Antibody variants against the translesion error-prone DNA polymerase V autoproteolytic subunit

The target is the autoproteolytic subunit of bacterial translesion error-prone DNA polymerase V: MGHAQAVPLFASFVRAGFPSPAEDYIEGSLDLNRHLIRHPAATFIVRVEGESMTGAGIFPGDLLVVDRSVEPRDGHVVIAAVGGELTVKRLRGRPGAWRLVAEHPDFPPIVLDGDADDPSAAVWGVVTSAVRRLAGGG

The starting binder is an antibody Fv, its heavy (HC) and light (LC) chains each numbered sequentially: VH: QVQLVQSGAEVKKPGASVKVSCKGSGYTFTDGFMHWVRQAPGQRLEWIGEIFPETRAARYNQKFKGRVTLTVDISASTAYMELSSLRSEDTAVYYCARIGAETNAMDIWGQGTLVTVSS VL: DVVMTQSPLSLPVTPGEPASISCRSSQSVAEDEDVNFLNWYLQKPGQSPQLLIYGASNRYSGVPDRFSGSGSGTDFTLKISRVEAEDVGVYYCMQNLLYPFTFGQGTKVEIK

Structure prediction before any mutation:
């Protein structure tokens, strides 16, 4: 097991193709857990299965940071309970007219109960970040 | 010592409302969900809902939707559960319980508040 | 709603003997193969519930090692290797994956 570790956060971006991280541009240090996790007691890491959100840049095998303390709103990527299973969708709509939308053309939207002013009954948590391993076995 | 202390027993008539308080001490009140659970005489525990004090995000068991409201007063480290349109079936002991960060489970419970609804 | 079913509902035990309580959920309370959202509570007479086991198999701080939990998915077991007088009360399983969160009926453990 390991503990979270701070790493340098650069004050300016690194150019693609020939990166040159210079310590003169280090803004400070970054603990990724603290950066990504605002409410640890309400936050879970969920691995993505399936392809319904690839249009949003979320791919099979990605890790999602899911915060259950965040109020769901129009445009959020959420974990929703559908048919007793958790699934990743985009929440769209307004009070009384919520739907769950895939970001992939092969997946139709799922309309939520129109009597609900609050989508929280169907929304397990709000996705705040996605993390993808690009090198090595992933 | 982490502690949740609830308000005292209540006797109410059908149609009234009740508001039960739950004061936390010995921990950072804003760090986790506060849950509410009830137990009618001789019955199983029944989850009512949860609220995250910092954001006030709340979720409710749909059985109680429209009748229950969860709120918090962060400056007083106190959570509240208000149940309206009371029925005799609402006679129960009402508990608050906080979520432990490492367990993701209700690890500290209040002492319970008996609410009796009788005509 | 996920229905949690405990067996047995009443369990008289001789002190020093083992006890075993089953909890079955009407649908999986696991996310990913290894994470189970299943907790066990003990409610001693006249007291609030107290946490014993979380995540199906993890003992809560201060819980004696005679208590153990096992199982996954839909089938879970709480075992007490040697029941003591202080273990009497009603044991509940509880799932906290799918809303609304739900409890089993309870298993009353008492000394013969």
């Amino acid at each position: 097991m390991g503990h979270a570790q701070a790493v340098p956060l650069f004050a300016s971006f690194v150019r693609a193709g020939f990166p040159s991280p210079a310590e003169d541009y280090i803004e400070g240090s970054l603990d990724l857990n603290r950066h990504l996790i605002r409410h640890p007691a309400a936050t879970f890491i969920v691995r993505v299965e399936g392809e319904s959100m690839t249009g949003a840049g979320i791919f099979p095998g990605d890790l999602l940071v899911v915060d259950r303390s965040v109020e769901p709103r129009d445009g959020h990527v959420v974990i929703a309970a559908v048919g007793g299973e958790l699934t990743v969708k985009r929440l769209r709509g307004r009070p009384g007219a919520w739907r769950l939308v895939a970001e992939h053309p092969d997946f139709p939207p799922i309309v939520l109960d129109g009597d609900a002013d609050d989508p929280s009954a169907a929304v397990w948590g709000v996705v705040t970040s996605a993390v993808r391993r690009l090198a090595g076995g992933g | 010592q982490v502690q949740l202390v609830q308000s005292g027993a209540e006797v109410k008539k059908p149609g009234a409302s009740v508001k039960v308080s739950c004061k936390g001490s010995g921990y950072t009140f804003t760090d986790g969900f506060m849950h509410w659970v009830r137990q009618a005489p001789g019955q199983r525990l029944e989850w009512i809902g949860e609220i995250f004090p910092e954001t006030r995000a709340a979720r409710y068991n749909q059985k109680f939707k429209g009748r229950v409201t969860l709120t918090v007063d962060i400056s007083a480290s106190t959570a509240y559960m208000e149940l309206s349109s009371l029925r005799s079936e609402d006679t129960a002991v009402y508990y608050c319980a906080r979520i432990g960060a490492e367990t993701n489970a209700m690890d500290i419970w209040g002492q319970g508040t008996l609410v009796t609804v009788s005509s | 709603d996920v229905v949690m079913t405990q067996s047995p509902l009443s369990l008289p035990v001789t002190p020093g003997e083992p006890a075993s309580i089953s909890c079955r959920s009407s649908q999986s309370v696991a996310e990913d193969e290894d994470v189970n959202f299943l907790n066990w509570y003990l409610q001693k007479p006249g007291q609030s519930p107290q946490l014993l086991i979380y995540g199906a198999s993890n003992r809560y701080s201060g819980v004696p090692d005679r208590f153990s939990g096992s199982g996954s998915g839909t089938d879970f077991t709480l075992k007490i290797s040697r029941v003591e007088a202080e273990d009497v009360g009603v044991y509940y399983c509880m799932q906290n994956l799918l809303y609304p969160f739900t409890f089993g009926q309870g298993t009353k453990v008492e000394i013969k």

All structures and outcomes here are computed predictions rather than measurements, and real binding may differ.

Does swapping HC Glu50 to Gln and HC Glu54 to Gln make the starting design a weaker binder? Yes, it is predicted to be far weaker. In CDR-H2, HC Glu50 grazes target Arg68 and HC Glu54 hydrogen-bonds to target His39. The mutant cannot be placed reliably on the target. Negative charge may suit these neighbours, but neither swap can be blamed individually. The starting design remains the reference, the best so far.

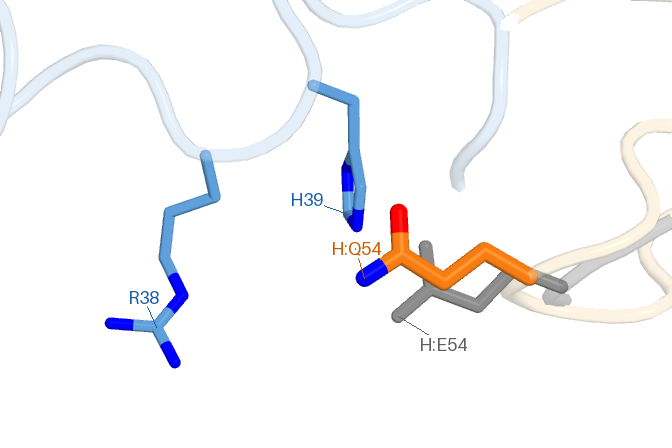
HC Glu54 to Gln near target Arg38 and His39, with the old side chain gray, the new one orange and target residues blue. Each close-up shows one of several predicted models, with close polar atoms joined by dashes; a bond that most other predictions lack is treated as absent in the text.

If the reference acquires HC Ala57 to Phe, which way does predicted binding move? Upward. At this CDR-H2 position, alanine touches only target Ser69, whereas phenylalanine also lies against Val70, Glu71, Pro72 and Ser120. The broad ring probably covers loop surface that a methyl group cannot reach. Although HC Glu54 loses its bond to target His39, HC Ala101 leaves target Ala41 and LC Phe37 leaves target Trp124, this mutant becomes the reference.

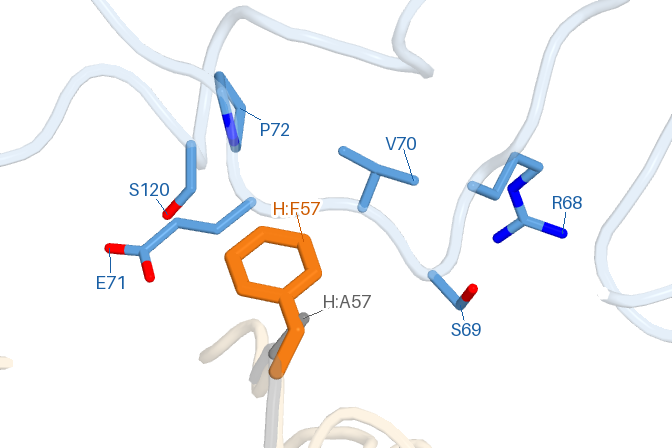
HC Ala57 to Phe, with target Arg68 through Pro72 and Ser120.

True or false: with LC Leu98 to Phe, the antibody no longer binds as well as the reference? False; it is expected to bind about as well. This CDR-L3 residue keeps its contact with target Gly84 and trades target Leu86 for Ala81. The ring seems to relocate packing without adding much, and the swap is not kept.

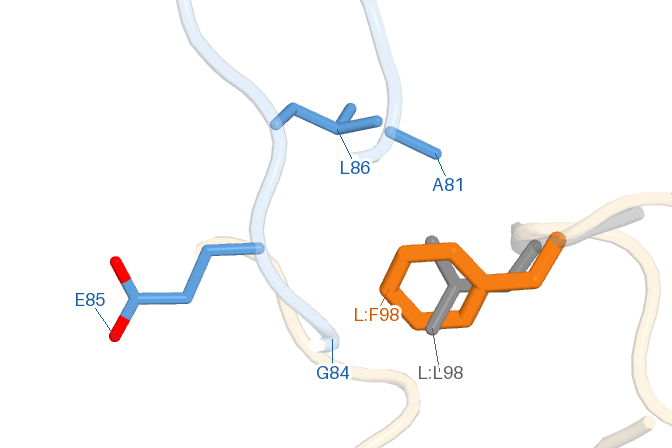
LC Leu98 to Phe, with target Ala81, Gly84, Glu85 and Leu86.

Do HC Gly32 to Val and HC Phe52 to Leu together make a better or a worse binder? A far worse one, the model predicts. In the reference, HC Gly32 in CDR-H1 brushes target Ala41, while HC Phe52 in CDR-H2 rests against target His39, Ala42 and Ser69. No dependable arrangement emerges for the mutant. Losing the ring is a plausible cause, but the effects cannot be separated. Both swaps are dropped.

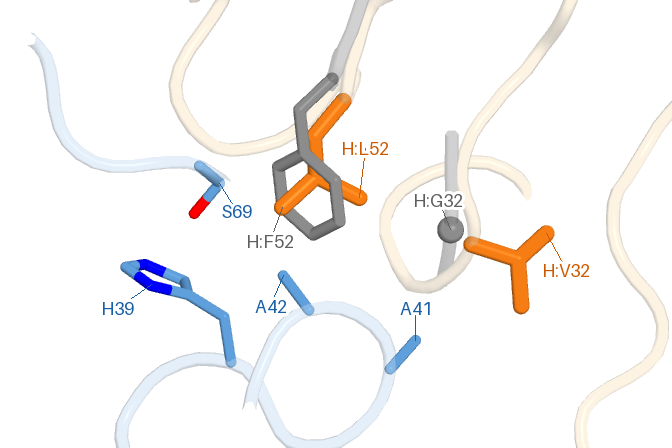
HC Gly32 to Val and HC Phe52 to Leu, with target His39, Ala41, Ala42 and Ser69.

What is LC Leu97 to Phe likely to do to binding? Enhance it, by prediction. This CDR-L3 position keeps its backbone hydrogen bond to target Trp124, and the ring now reaches target Leu86, plausibly burying more nonpolar surface. HC Glu54 regains target His39 and LC Phe37 regains target Trp124, while HC Arg59 no longer sits close to the like charge of target Arg68. HC Asn104 and LC Tyr99 lose their packing against target Phe44 and Trp124, respectively. This mutant becomes the reference.

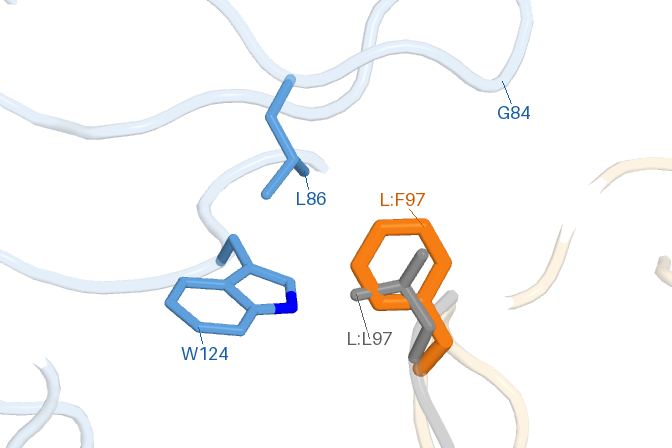
LC Leu97 to Phe, with target Gly84, Leu86 and Trp124.

Does pairing HC Phe33 to Leu with LC Phe97 to Met improve binding, or is it a liability? It is a large predicted liability. The pair removes the CDR-H1 ring that meets target Ala42, Arg68 and Ser69, along with the CDR-L3 ring that meets target Leu86. Aliphatic side chains may fit these surfaces poorly, but the modelled complex is too uncertain to show their contacts. The reference stands.

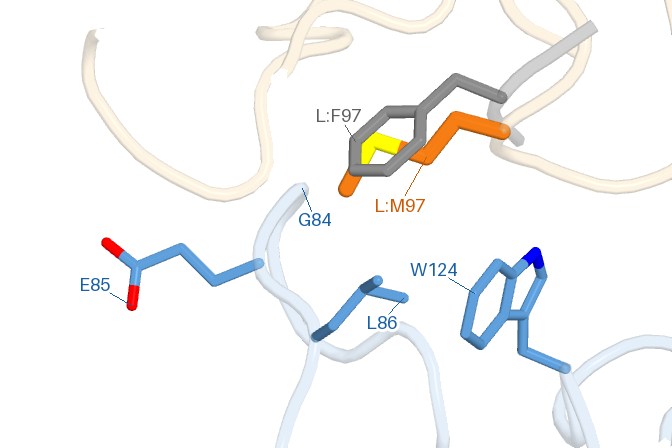
LC Phe97 to Met, with target Gly84, Glu85, Leu86 and Trp124.

Might LC Phe37 to Tyr make this a weaker binder? Yes, it is computed to be weaker. The CDR-L1 phenylalanine nestles against target Phe44 and Trp124, while tyrosine only skims Phe44. The bond from HC Glu54 to target His39 also disappears. The added hydroxyl is probably hard to accommodate in this aromatic patch, so phenylalanine stays.

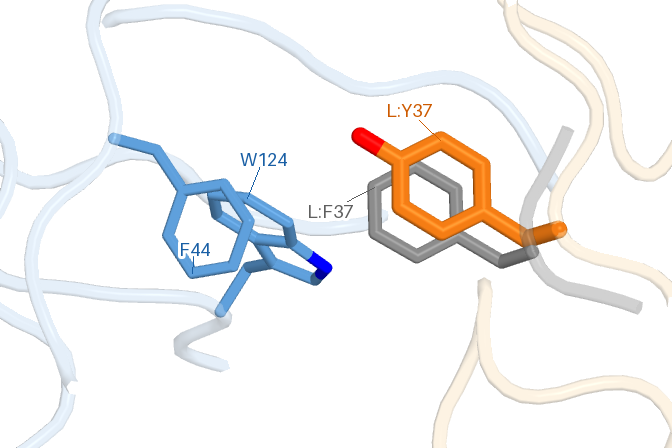
LC Phe37 to Tyr, with target Phe44 and Trp124.

Suppose the reference takes on HC Thr30 to Ala: where does binding go? Probably nowhere; the prediction stays about level. Neither side chain makes a lasting target contact from this CDR-H1 position, which may be why the threonine hydroxyl is dispensable. The reference is unchanged.

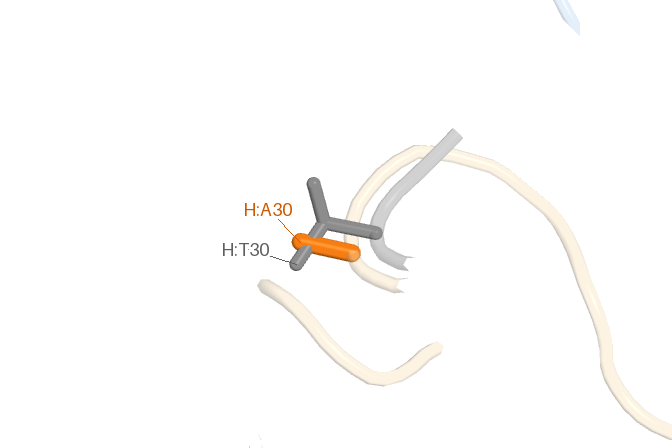
HC Thr30 to Ala, with no target residue near enough to be drawn.

Is it true that with HC Phe57 to Leu, binding falls short of the reference? True, modelled binding is weaker. Leucine still touches target Ser69 and Glu71 but gives up Val70, Pro72 and Ser120. HC Arg59 also loses its bond to the backbone of target Trp124, though HC Asn104 gains packing against target Phe44. Hydrophobicity alone seems insufficient without the ring's reach, and phenylalanine is retained.

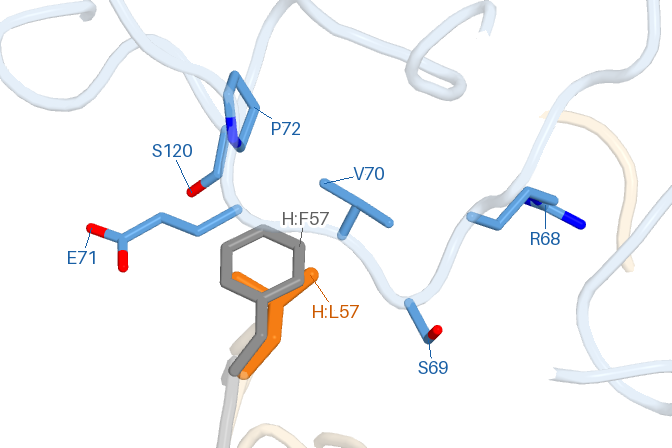
HC Phe57 to Leu, with target Arg68 through Pro72 and Ser120.

Is the binder better or worse with HC Phe33 to Met and HC Thr55 to Asn? Worse, according to the prediction. Methionine keeps target Ser69 but loses Ala42 and Arg68. In CDR-H2, asparagine preserves threonine's hydrogen bond to the backbone of target Ser69 but not its packing. HC Phe52 leaves target Ala42, LC Leu98 leaves target Gly84, and HC Arg59 nears the positive charge of target Arg68, although HC Asn104 gains target Phe44. Thinner packing may explain the decline, with each swap's share unknown. Neither is kept.

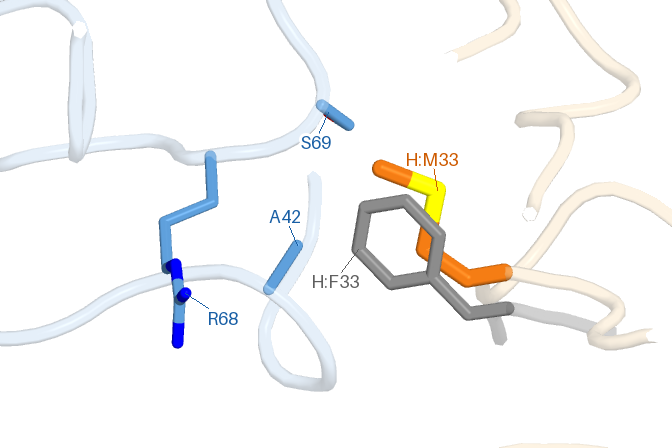
HC Phe33 to Met, with target Ala42, Arg68 and Ser69.

What should LC Phe97 to Arg do to binding? It is expected to diminish it greatly. Arginine keeps the backbone bond to target Trp124 and forms a salt bridge with target Glu85, but abandons target Leu86. Elsewhere, LC Tyr99 gains target Trp124 and HC Arg59 approaches the like-charged target Arg68. The salt bridge apparently cannot repay the lost nonpolar contact and the cost of drawing a charge out of water. The reference holds.

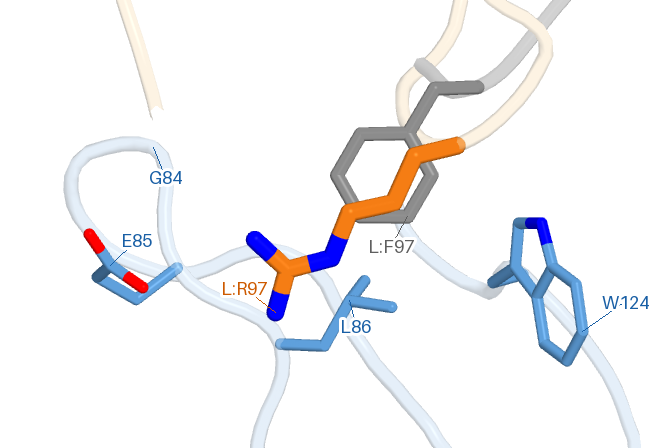
LC Phe97 to Arg, with target Gly84, Glu85, Leu86 and Trp124.

Is HC Phe33 to Leu by itself an improvement or a liability? A severe liability for predicted binding. Leucine holds target Ala42 but lets go of Arg68 and Ser69, and new packing between HC Asn104 and target Phe44 does not compensate. A flat ring seems to bridge these two target loops better than a branched chain does. This swap could by itself account for the earlier result with LC Met97, and it is discarded.

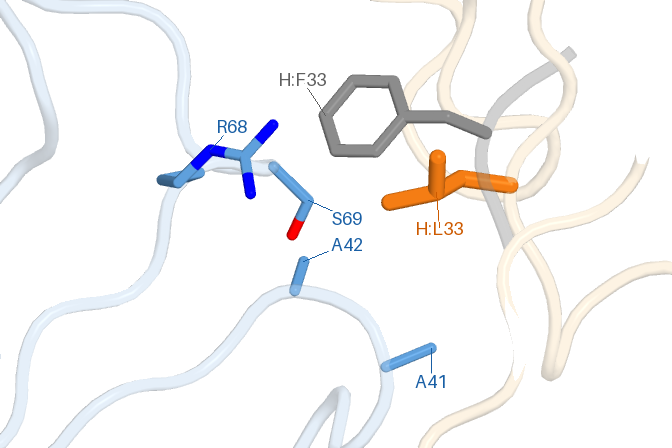
HC Phe33 to Leu, with target Ala41, Ala42, Arg68 and Ser69.

Would HC Asn104 to Phe weaken the binder? No, its computed binding is roughly equivalent. This CDR-H3 asparagine lightly brushes target Ala41 and Phe44, and phenylalanine settles against both. The contacts do not explain why the closer fit brings no gain. The reference keeps asparagine.

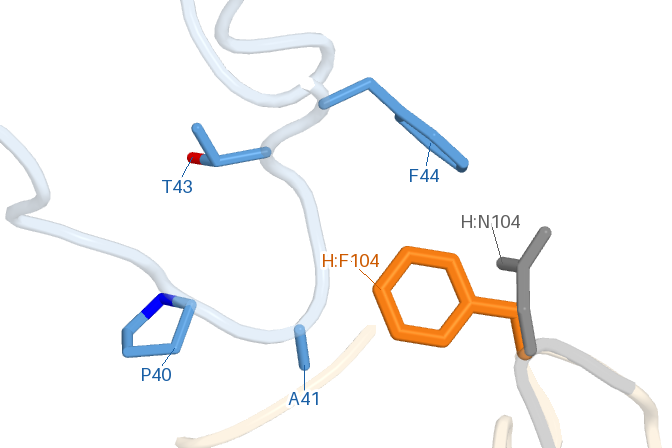
HC Asn104 to Phe, with target Pro40, Ala41, Thr43 and Phe44.

With HC Thr30 to Ala and HC Gly32 to Leu added to the reference, which direction does binding take? Upward, in the model. HC position 30 still has no steady target contact, and HC Leu32 only grazes target Ala41, as glycine does. Since the alanine swap alone is neutral, leucine is the likelier contributor. It might restrain the CDR-H1 loop, but the contacts offer no explanation. Both swaps enter the new reference.

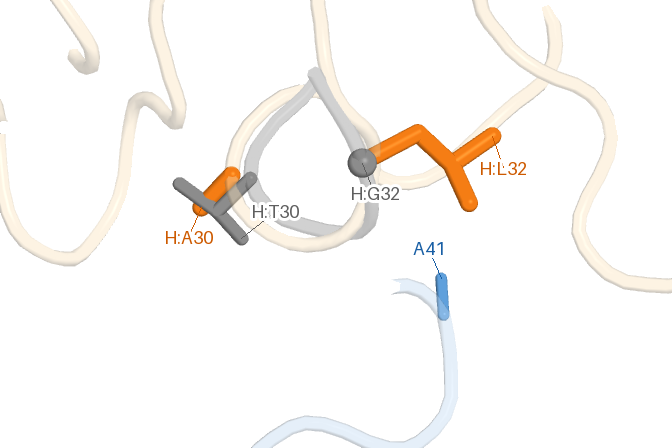
HC Thr30 to Ala and HC Gly32 to Leu, with target Ala41.

True or false: HC Phe33 to Gly leaves the antibody binding less well than the reference? True, as predicted by the model. With no side chain, the position loses its hold on target Ala42, Arg68 and Ser69, and HC Phe52 trades target His39 for Arg68. This again suggests that the ring matters, though the contacts leave unclear why the drop is milder than leucine's from the previous reference. The swap is set aside.

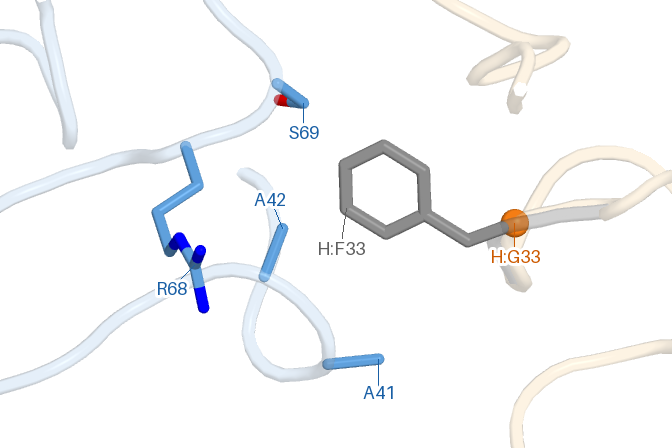
HC Phe33 to Gly, with target Ala41, Ala42, Arg68 and Ser69.

Does HC Phe52 to His turn this into a better or a worse binder? It is predicted to be much worse. Histidine keeps target His39 and Ser69 but loses Ala42, the antibody shifts on the target, and HC Glu54 no longer bonds to target His39. A smaller, more polar ring probably seats CDR-H2 less securely. Phenylalanine remains.

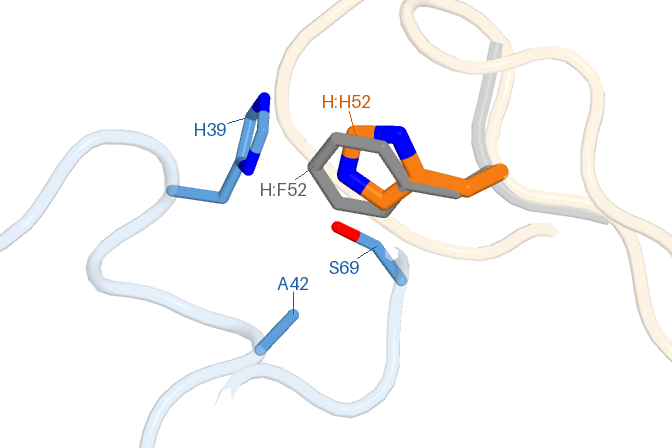
HC Phe52 to His, with target His39, Ala42 and Ser69.

What is the likely effect of HC Asn104 to Leu on binding? Next to none is expected. Leucine turns asparagine's glancing contact with target Phe44 into closer packing, but as with phenylalanine, added hydrophobic contact here seems to count for little. The swap is not adopted.

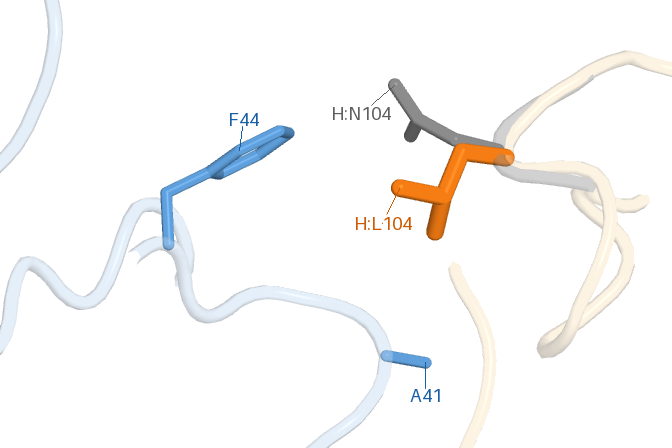
HC Asn104 to Leu, with target Ala41 and Phe44.

The best design overall carries HC Thr30 to Ala, HC Gly32 to Leu, HC Ala57 to Phe and LC Leu97 to Phe. It is predicted to bind far better than the start, with moderate confidence in its modelled interface.

Its sequence is: VH: QVQLVQSGAEVKKPGASVKVSCKGSGYTFADLFMHWVRQAPGQRLEWIGEIFPETRFARYNQKFKGRVTLTVDISASTAYMELSSLRSEDTAVYYCARIGAETNAMDIWGQGTLVTVSS VL: DVVMTQSPLSLPVTPGEPASISCRSSQSVAEDEDVNFLNWYLQKPGQSPQLLIYGASNRYSGVPDRFSGSGSGTDFTLKISRVEAEDVGVYYCMQNFLYPFTFGQGTKVEIK

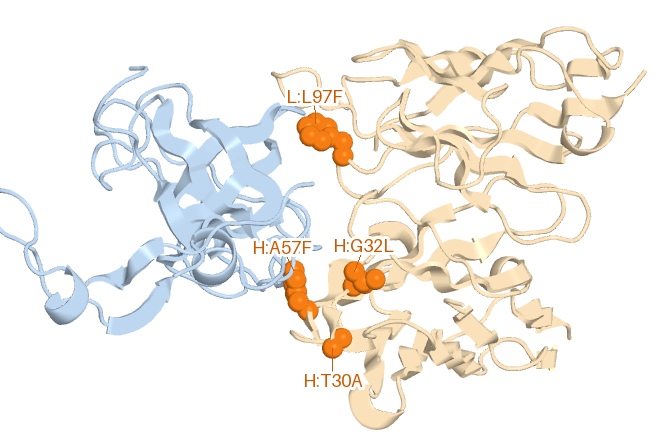
The whole final complex, with the target pale blue, the binder pale orange and side chains that differ from the start as orange spheres.

What does this target want from a binder? The predictions favor phenylalanine at HC 33 and HC 52, bridging target Ala42 and Ser69, and at HC 57, covering target Ser69 through Pro72. They also favor it at LC 37, against target Phe44 and Trp124, and at LC 97, against target Leu86. Hydrogen bonds from HC Glu54, HC Thr55, HC Arg59 and LC Tyr99 accompany these rings, though none of those residues is tested alone. HC Leu32 with HC Ala30 is favored without adding contacts, while the hydrophobic swaps tried at HC 104 and LC 98 bring no gain.

The predictions argue against shrinking the rings at HC 33 or HC 57, placing histidine at HC 52, adding a hydroxyl at LC 37, putting arginine at LC 97, or neutralizing HC Glu50 and HC Glu54 together.